Single mutations in a nanobody directed at an SDR family oxidoreductase

A surface that mixes apolar side chains, charged side chains and exposed backbone poses a problem of desolvation: a binder must cover the apolar groups while replacing the water it strips from the polar ones. The site considered here, formed by helices, strands and loops of an SDR family NAD(P)-dependent oxidoreductase from Gammaproteobacteria, was of this kind. The target sequence may represent only one domain of the protein. All structures and changes in binding came from computation, and none was measured.

Target sequence: MKQVVLVTGAASGLGNVIAEYFASQGHQVILSASTLEKAENAKAQSQYAQNIFPLKLDISVEANFHAAVKWNEEKFSKLDMLINNATVTKATPVLE

Starting binder, a 125-residue nanobody (VHH): QVQLVESGGGSVQAGGSLRLSCAASGNIRSLLAMGWFRQGPGKEREGVASIALKEGRTYYTDSVKGRFTISQDNAKNTIYLQMNSLKPEDTAMYFCAGALIMIEDALPPDIYFYWGRGTQVTVSS

This is the structural model for those sequences.
């Protein structure tokens, strides 16, 4: 049945392959990336764009993950799968 | 955990200009986008302009394109709304808001978790 899948780091590489696979199967895919532009570009290049929903998400900030889950529940009434494939930036948080 | 304080509101004649400011404090590193919203008498709150904080990409509702400009000063953790060619229909309480995710043009209010108290803008004919 159609599921709601959030994929982190999904604008390129393995994350994009995973997002594309689920979209090709008719699932609703939240394609997240560090900038909205990257996520939008990945959607625009997909044959399954109608199943892809771009999201800007900072995987290094826990509150942003919580907000993404809450938004998914409100927008789609569920989140069936979270695939955490994002690459954390190498910059160490020094502004804590 | 994030506080937003608007300033710069006031009264102006039609055709005039105002510049709104919104200073953010607290856990500001969690913010991915900020925006300006407004609510006129008897109307729903509507998105006016938004900005992606790191990359600086901006979005505007159609009724303000070419007249309003959103900008940011990262050193001061502040965003601005430059409002030019003001019309009586721009009269509203203007709110600053902050979001922890960003989708589309970030003009719908449903992604915004933090809100300022608002600043009144009144445009007389």
């Amino acid at each position: 049945m159609k599921q709601v899948v959030l994929v982190t780091g999904a604008a390129s590489g393995l994350g994009n392959v995973i997002a594309e696979y689920f979209a090709s199967q008719g699932h609703q895919v939240i394609l997240s990336a560090s900038t909205l532009e990257k996520a939008e570009n990945a959607k625009a290049q997909s044959q399954y764009a109608q199943n892809i929903f771009p999201l800007k998400l900072d995987i290094s900030v826990e509150a942003n993950f919580h907000a993404a889950v809450k938004w998914n529940e409100e927008k789609f009434s569920k989140l069936d799968m979270l695939i955490n494939n994002a690459t954390v930036t190498k910059a160490t948080p020094v502004l804590e | 955990q994030v506080q937003l304080v608007e300033s710069g509101g006031g009264s102006v004649q039609a055709g005039g200009s105002l510049r709104l400011s919104c200073a953010a404090s607290g856990n500001i590193r969690s913010l991915l986008a900020m925006g300006w919203f407004r609510q006129g008498p008897g109307k729903e709150r509507e998105g006016v302009a938004s900005i992606a904080l790191k990359e600086g990409r901006t979005y505007y509702t159609d009724s303000v394109k070419g007249r309003f400009t959103i900008s940011q000063d990262n050193a001061k953790n502040t965003i601005y709304l430059q409002m030019n060619s003001l019309k009586p229909e721009d009269t509203a309480m203007y709110f600053c808001a902050g979001a922890l995710i960003m989708i589309e043009d970030a003009l719908p209010p449903d992604i915004y978790f933090y809100w300022g108290r608002g600043t009144q803008v009144t445009v007389s004919s």

Residues were numbered sequentially along each chain, without an antibody numbering scheme. In the starting model, binder S30 and L32 in CDR1 made backbone hydrogen bonds to target N64 and K56, respectively. Binder E55 and R57 in CDR2 formed salt bridges with target K56 and E40. CDR3 contributed L100, I101, M102, I103 and F113, which together lay against target L36, L55, K56 and the helix bearing N64, A67, A68 and W71. Each trial introduced one mutation into the parent, meaning the best design up to that point.

Trial 1. F113Y rendered the binder more potent in predicted binding to the target. In CDR3, F113 had packed against target A67, whereas the tyrosine only grazed target K70. Elsewhere, binder E104 gained a salt bridge with target K43 and came to rest against target E40, despite their like charges. The added hydroxyl may have suited a position near a lysine, but the benefit could also have come from the shift at E104. The variant became the parent.

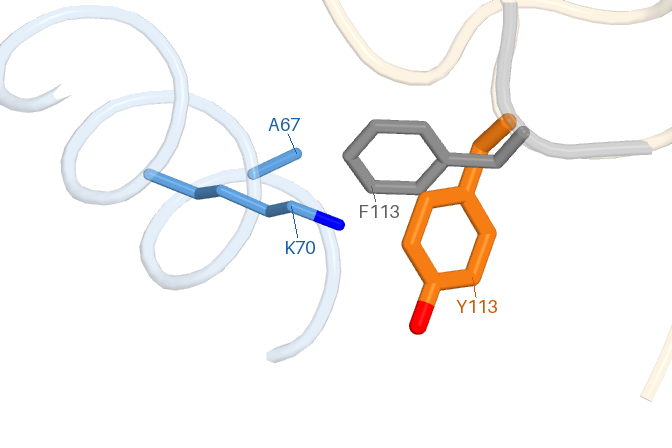
F113Y beside target A67 and K70, with the old side chain in gray, the new one in orange and target residues in blue. Only one of the repeated predictions is pictured each time, with dashes for its possible hydrogen bonds; the text goes by what most predictions agree on, which may be fewer bonds.

Trial 2. The I103Y variant was predicted to be a better binder than the parent. The CDR3 isoleucine had packed only on target W71, while the tyrosine reached target F53, L55, W71 and K75. A broad ring with a polar tip plausibly suited this patch of aromatic residues bordered by a lysine. Binder L53 also gained a backbone hydrogen bond to target K56, and binder E104 lost its contacts with target E40 and K43. I103Y was carried forward.

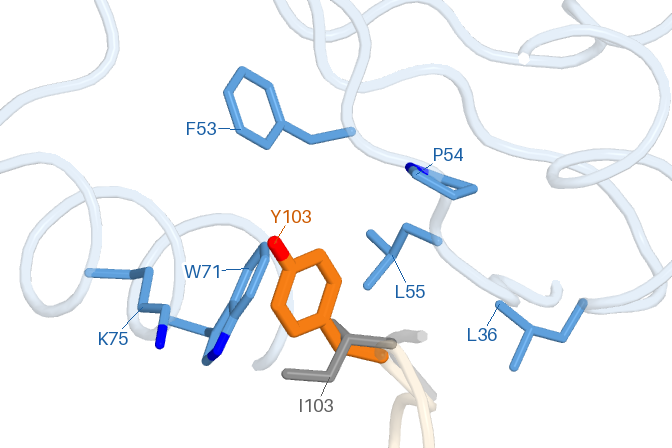
I103Y with target F53, L55, W71 and K75.

Trial 3. With L100E on the binder, predicted affinity decreased relative to the parent. The glutamate kept the CDR3 backbone hydrogen bond to target N64 but lost the leucine's packing on N64 and A67. A carboxylate was probably a poor cover for the alanine methyl group. Binder L32 also lost contact with target D58, while binder Y113 gained packing on target K70 and a hydrogen bond to target E74. The parent was retained.

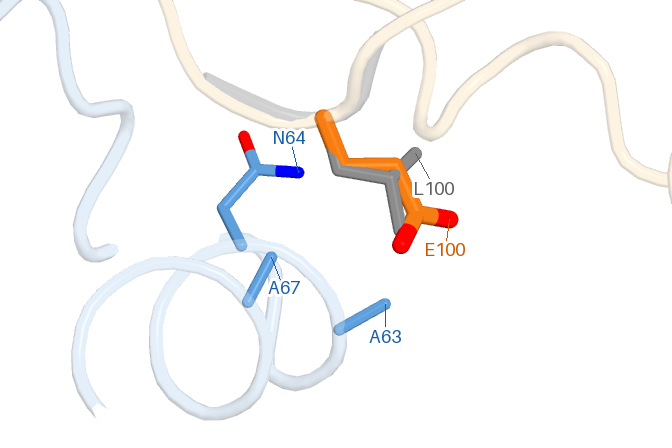
L100E with target A63, N64 and A67.

Trial 4. Benchmarked against the parent, the M102V variant ranked about equally for predicted binding. M102 in CDR3 had packed on target L36 and K56 and formed a backbone-to-backbone hydrogen bond with K56. The shorter valine preserved both interactions with K56 but no longer reached L36, and binder Y103 lost its packing on target F53. Reaching L36 therefore appeared dispensable. Methionine was kept.

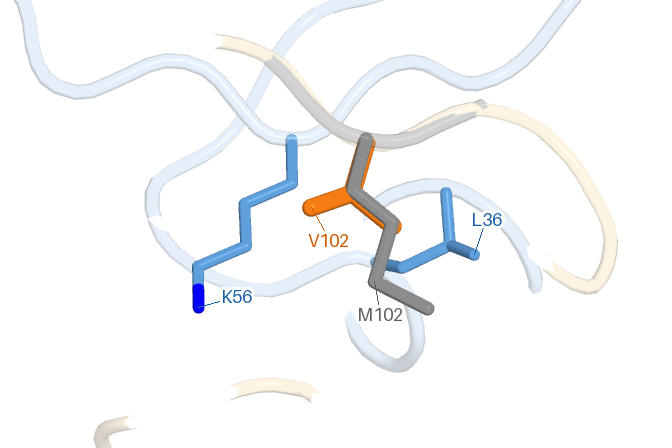
M102V with target L36 and K56.

Trial 5. L53S made the binder more potent, according to the prediction. This CDR2 position had made a backbone hydrogen bond to target K56, yet the serine had only marginal contact with that lysine. The contacts did not explain the improvement. One possibility was that a small polar residue was better accommodated than a leucine that had no target surface to pack against. L53S joined F113Y and I103Y in the parent.

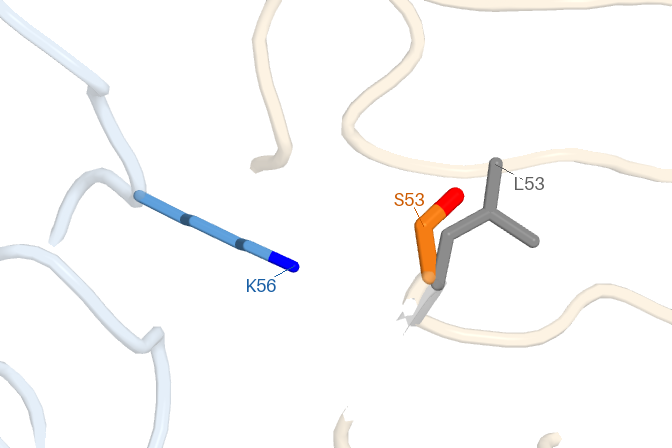
L53S beside target K56.

Trial 6. The I101Q variant was predicted to bind the target far more weakly than the parent. I101 in CDR3 had sat among target L55, A67, A68 and W71, an apolar recess between a strand and a helix. Glutamine still touched L55 and W71 but lost both alanines. The likely costs were looser packing and an amide placed where it found no hydrogen-bonding partner. The mutation was discarded.

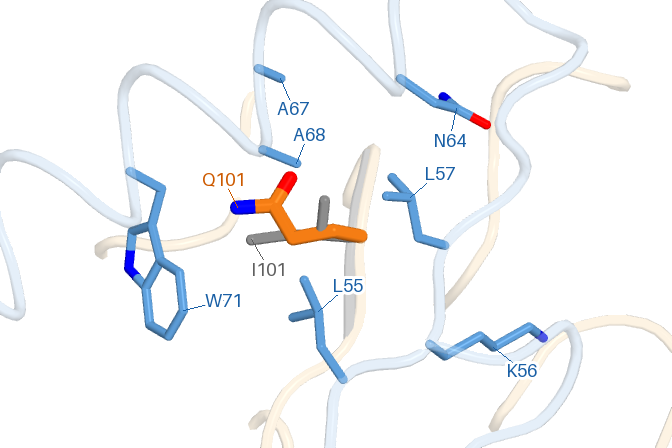
I101Q among target L55, A67, A68 and W71.

Trial 7. With E104I on the binder, computed affinity fell far below that of the parent. The CDR3 glutamate had only brushed target L36, and the isoleucine made similarly faint contact with target L36, E40 and P54. Binder L32 lost its packing on target N64. These small changes did not account for so large a loss, although a β-branched, apolar residue may have disturbed the loop or been left exposed to water. E104 was retained.

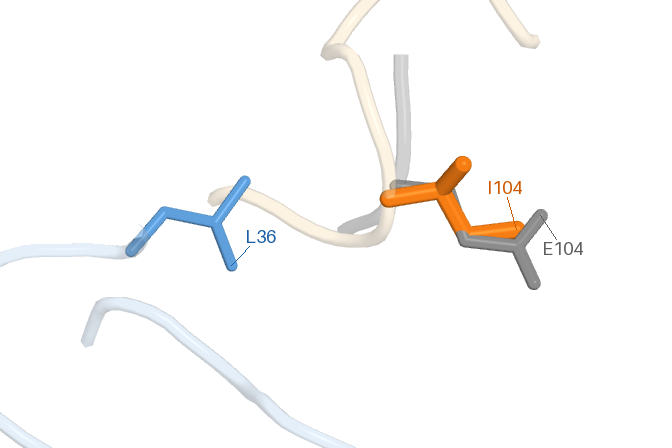
E104I near target L36.

Trial 8. Set against the parent, the Y59K variant ranked far lower for predicted binding. Y59, in the CDR2 region, had lain at the fringe of target L36 and E40. The lysine formed no persistent target contact, even with the acidic E40 nearby, and binder L32 lost its packing on target D58. Direct contacts again explained little, and the tyrosine may instead have supported the binder's own loops. The parent was unchanged.

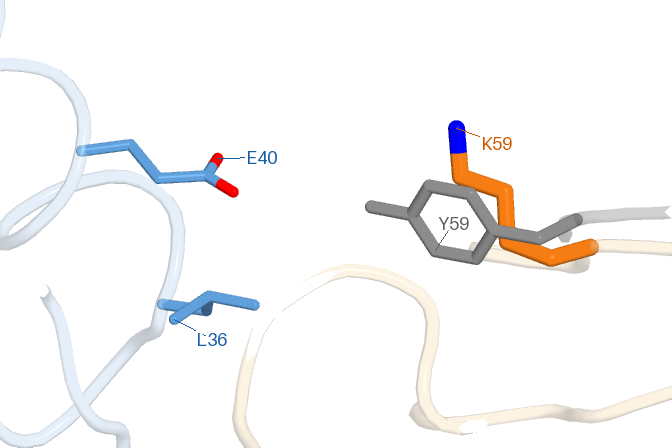
Y59K near target L36 and E40.

Trial 9. M102D rendered the binder less potent in the prediction. Aspartate kept the backbone hydrogen bond and the packing with target K56 but lost target L36. Valine had shown the same pattern with no evident penalty, so the cost more likely lay in bringing a charge into a partly apolar environment. No salt bridge with K56 formed to offset it. The mutation was not adopted.

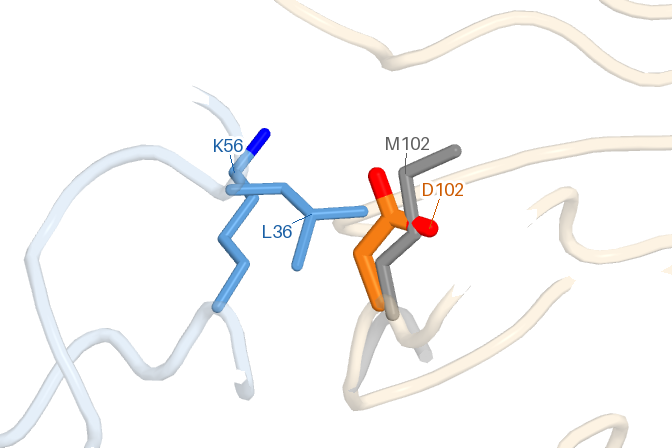
M102D with target L36 and K56.

Trial 10. The Y103L variant was predicted to be a far worse binder than the parent. In the current parent, the tyrosine packed on target F53, W71 and K75. Leucine kept F53 and W71 and added L55, but did not reach K75. Binder I111 also lost target W71, and binder L32 lost target D58. Hydrophobicity alone seemed insufficient here, with the flat ring or the longer reach of tyrosine probably required. Y103 was kept.

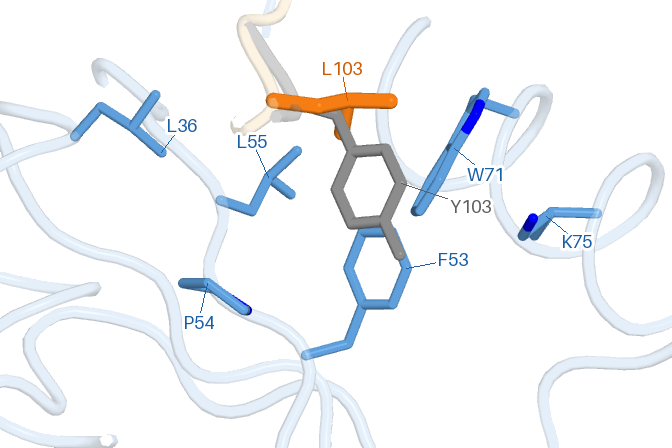
Y103L with target F53, L55, W71 and K75.

Trial 11. With L100K on the binder, predicted affinity dropped steeply relative to the parent. Leucine packed on target A67 in this parent, whereas lysine spread over A63, N64 and A67, keeping the backbone hydrogen bond to N64. Binder Y113 gained packing on target K70, but binder L32 lost target N64. The wider contact may have been outweighed by an unpaired charge and the displacement of that CDR1 contact. The variant was set aside.

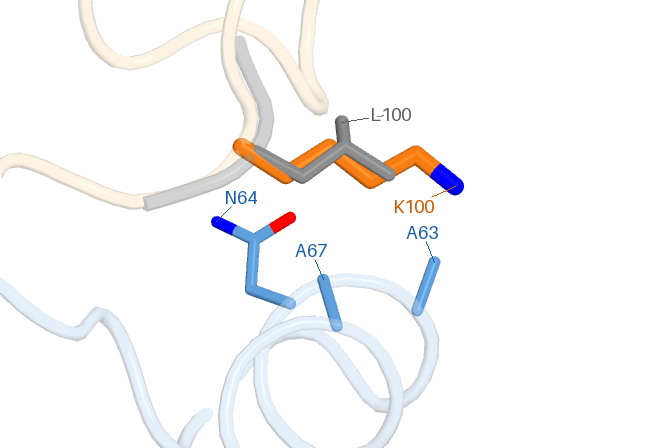
L100K with target A63, N64 and A67.

Trial 12. Compared with the parent, the L100F variant ranked lower for predicted binding. Phenylalanine also covered target A63, N64 and A67 and preserved the backbone hydrogen bond, and binder Y113 again packed on target K70. Because this replacement was apolar, charge could not explain every loss at position 100. The ring may have fitted the helix face less well than leucine did, although no lost contact showed this. The parent was retained.

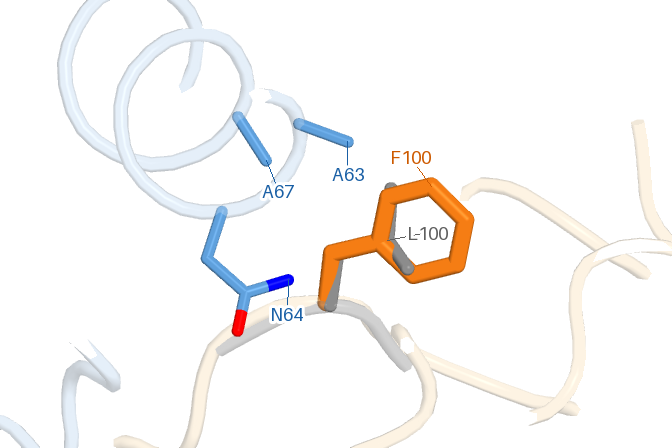
L100F with target A63, N64 and A67.

Trial 13. Y103K left the binder far less potent in the prediction. Whereas tyrosine had lain against target F53, W71 and K75, the lysine variant could not be placed on the target with confidence, so its contacts remained unknown. Removing the ring and introducing a positive charge near target K75 were both plausible causes. The mutation was rejected.

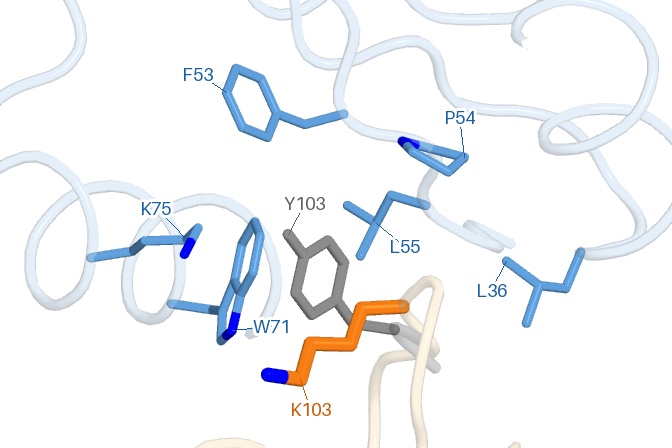
Y103K with target F53, W71 and K75.

Trial 14. The R29Y variant was expected to bind the target less well than the parent. R29 in CDR1 had formed a hydrogen bond with S60 in a target loop, and tyrosine made no lasting contact in its place. The long, flexible arginine was probably better able to reach this polar edge, where its charge may also have complemented target D58. R29 was kept.

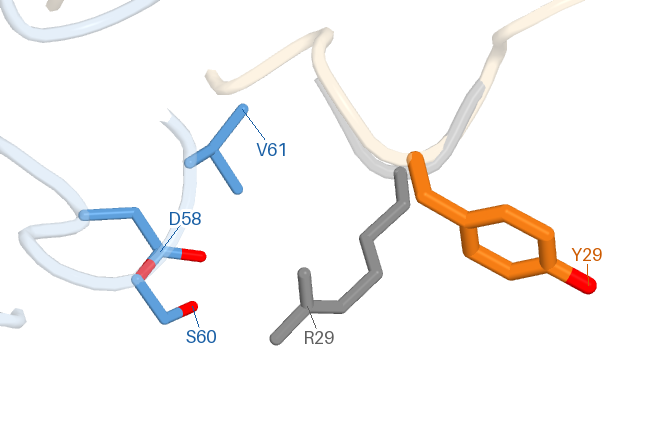
R29Y near target D58, S60 and V61.

Trial 15. With L100S on the binder, modelled affinity decreased relative to the parent. Serine kept the backbone hydrogen bond and packed on target N64, but lost target A67, while binder Y113 once more gained target K70. Every replacement at position 100 had preserved that hydrogen bond and still fared worse, which suggested that the size and apolar character of leucine both mattered. Leucine remained in place.

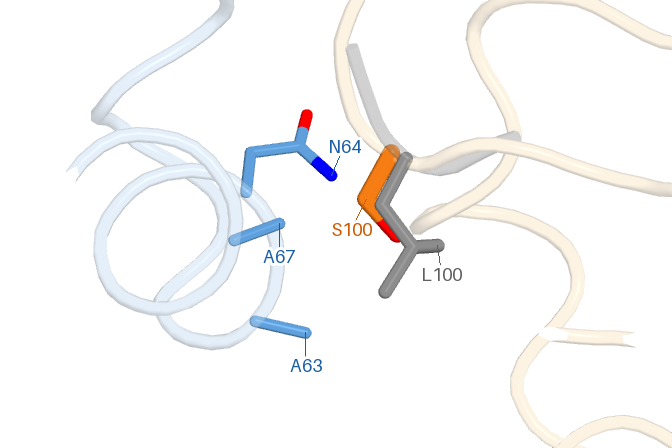
L100S with target A63, N64 and A67.

Trial 16. Benchmarked against the parent, the I101V variant ranked about level for predicted binding. Although one carbon smaller, valine reproduced the isoleucine's packing on target L55, A67, A68 and W71. Taken with the glutamine result, this suggested that the recess tolerated a small change in volume provided the side chain stayed apolar and met both alanines. The parent kept I101.

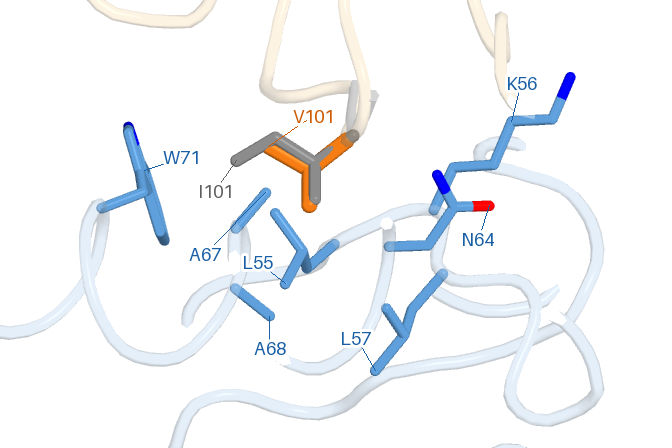
I101V among target L55, A67, A68 and W71.

Trial 17. M102L rendered the binder neither appreciably more nor less potent in the prediction. Like methionine, leucine packed on target L36 and K56 and maintained the backbone hydrogen bond with K56. Binder Y113 additionally packed on target A67 and hydrogen-bonded to its backbone, without evident net benefit. Position 102 thus appeared to accept apolar side chains of several shapes. The parent was unchanged.

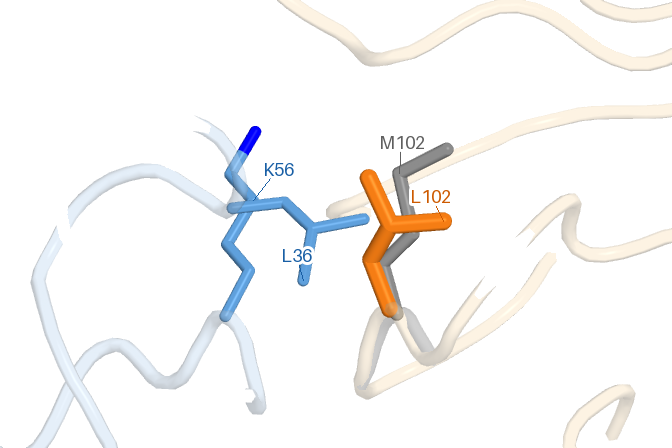
M102L with target L36 and K56.

Trial 18. The Y103I variant, which restored the starting residue, was predicted to be a far worse binder than the parent. Isoleucine packed only on target W71, giving up F53 and K75, and binder L32 lost target D58. The reversal supported the inference that the gain in trial 2 came from tyrosine spanning this patch, and showed that its predicted advantage persisted alongside L53S. Y103 was retained.

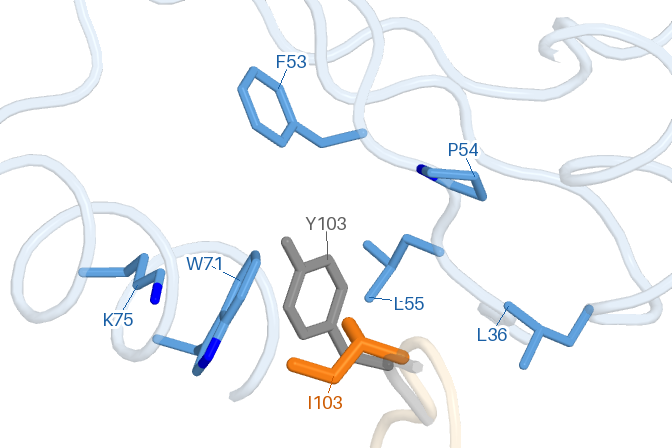
Y103I with target F53, W71 and K75.

The best design overall was L53S+I103Y+F113Y, obtained in trial 5. It ranked far above the starting design for predicted binding, and its interface was modelled with moderate confidence.

Final sequence: QVQLVESGGGSVQAGGSLRLSCAASGNIRSLLAMGWFRQGPGKEREGVASIASKEGRTYYTDSVKGRFTISQDNAKNTIYLQMNSLKPEDTAMYFCAGALIMYEDALPPDIYYYWGRGTQVTVSS

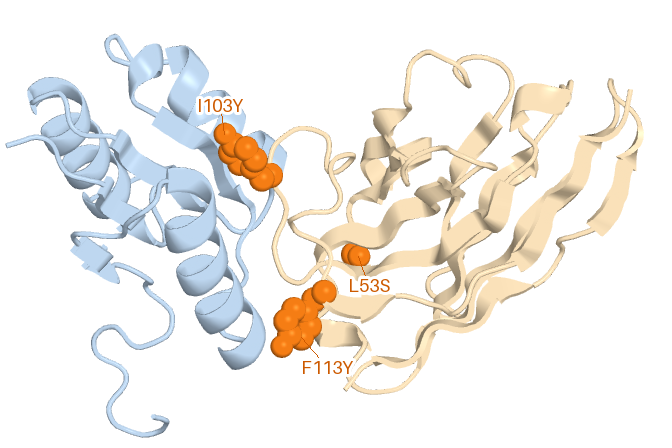
The whole final complex, with the target in pale blue, the binder in pale orange and the side chains that differ from the start as orange spheres.

For this target, the predictions favored an interface carried by binder positions 100 to 103 in CDR3. Position 100 did best with leucine against target A67, and position 101 with isoleucine or valine in the recess formed by target L55, A67, A68 and W71. Position 102 accepted methionine, leucine or valine, with its backbone bonded to target K56. Position 103 called for tyrosine across target F53, W71 and K75, with binder I111 also resting on W71.

Around this core, the predictions favored R29 toward target S60, serine at binder position 53 and tyrosine at 113. They also favored keeping binder Y59 and E104, despite their faint target contacts. The final model retained the backbone hydrogen bonds of binder S30 and L32 and the salt bridges of binder E55 and R57, although these positions were not varied. The changes to avoid, on the same computed evidence, were charged or polar replacements at positions 100 to 102, an aromatic ring at 100, and aliphatic residues or lysine at 103.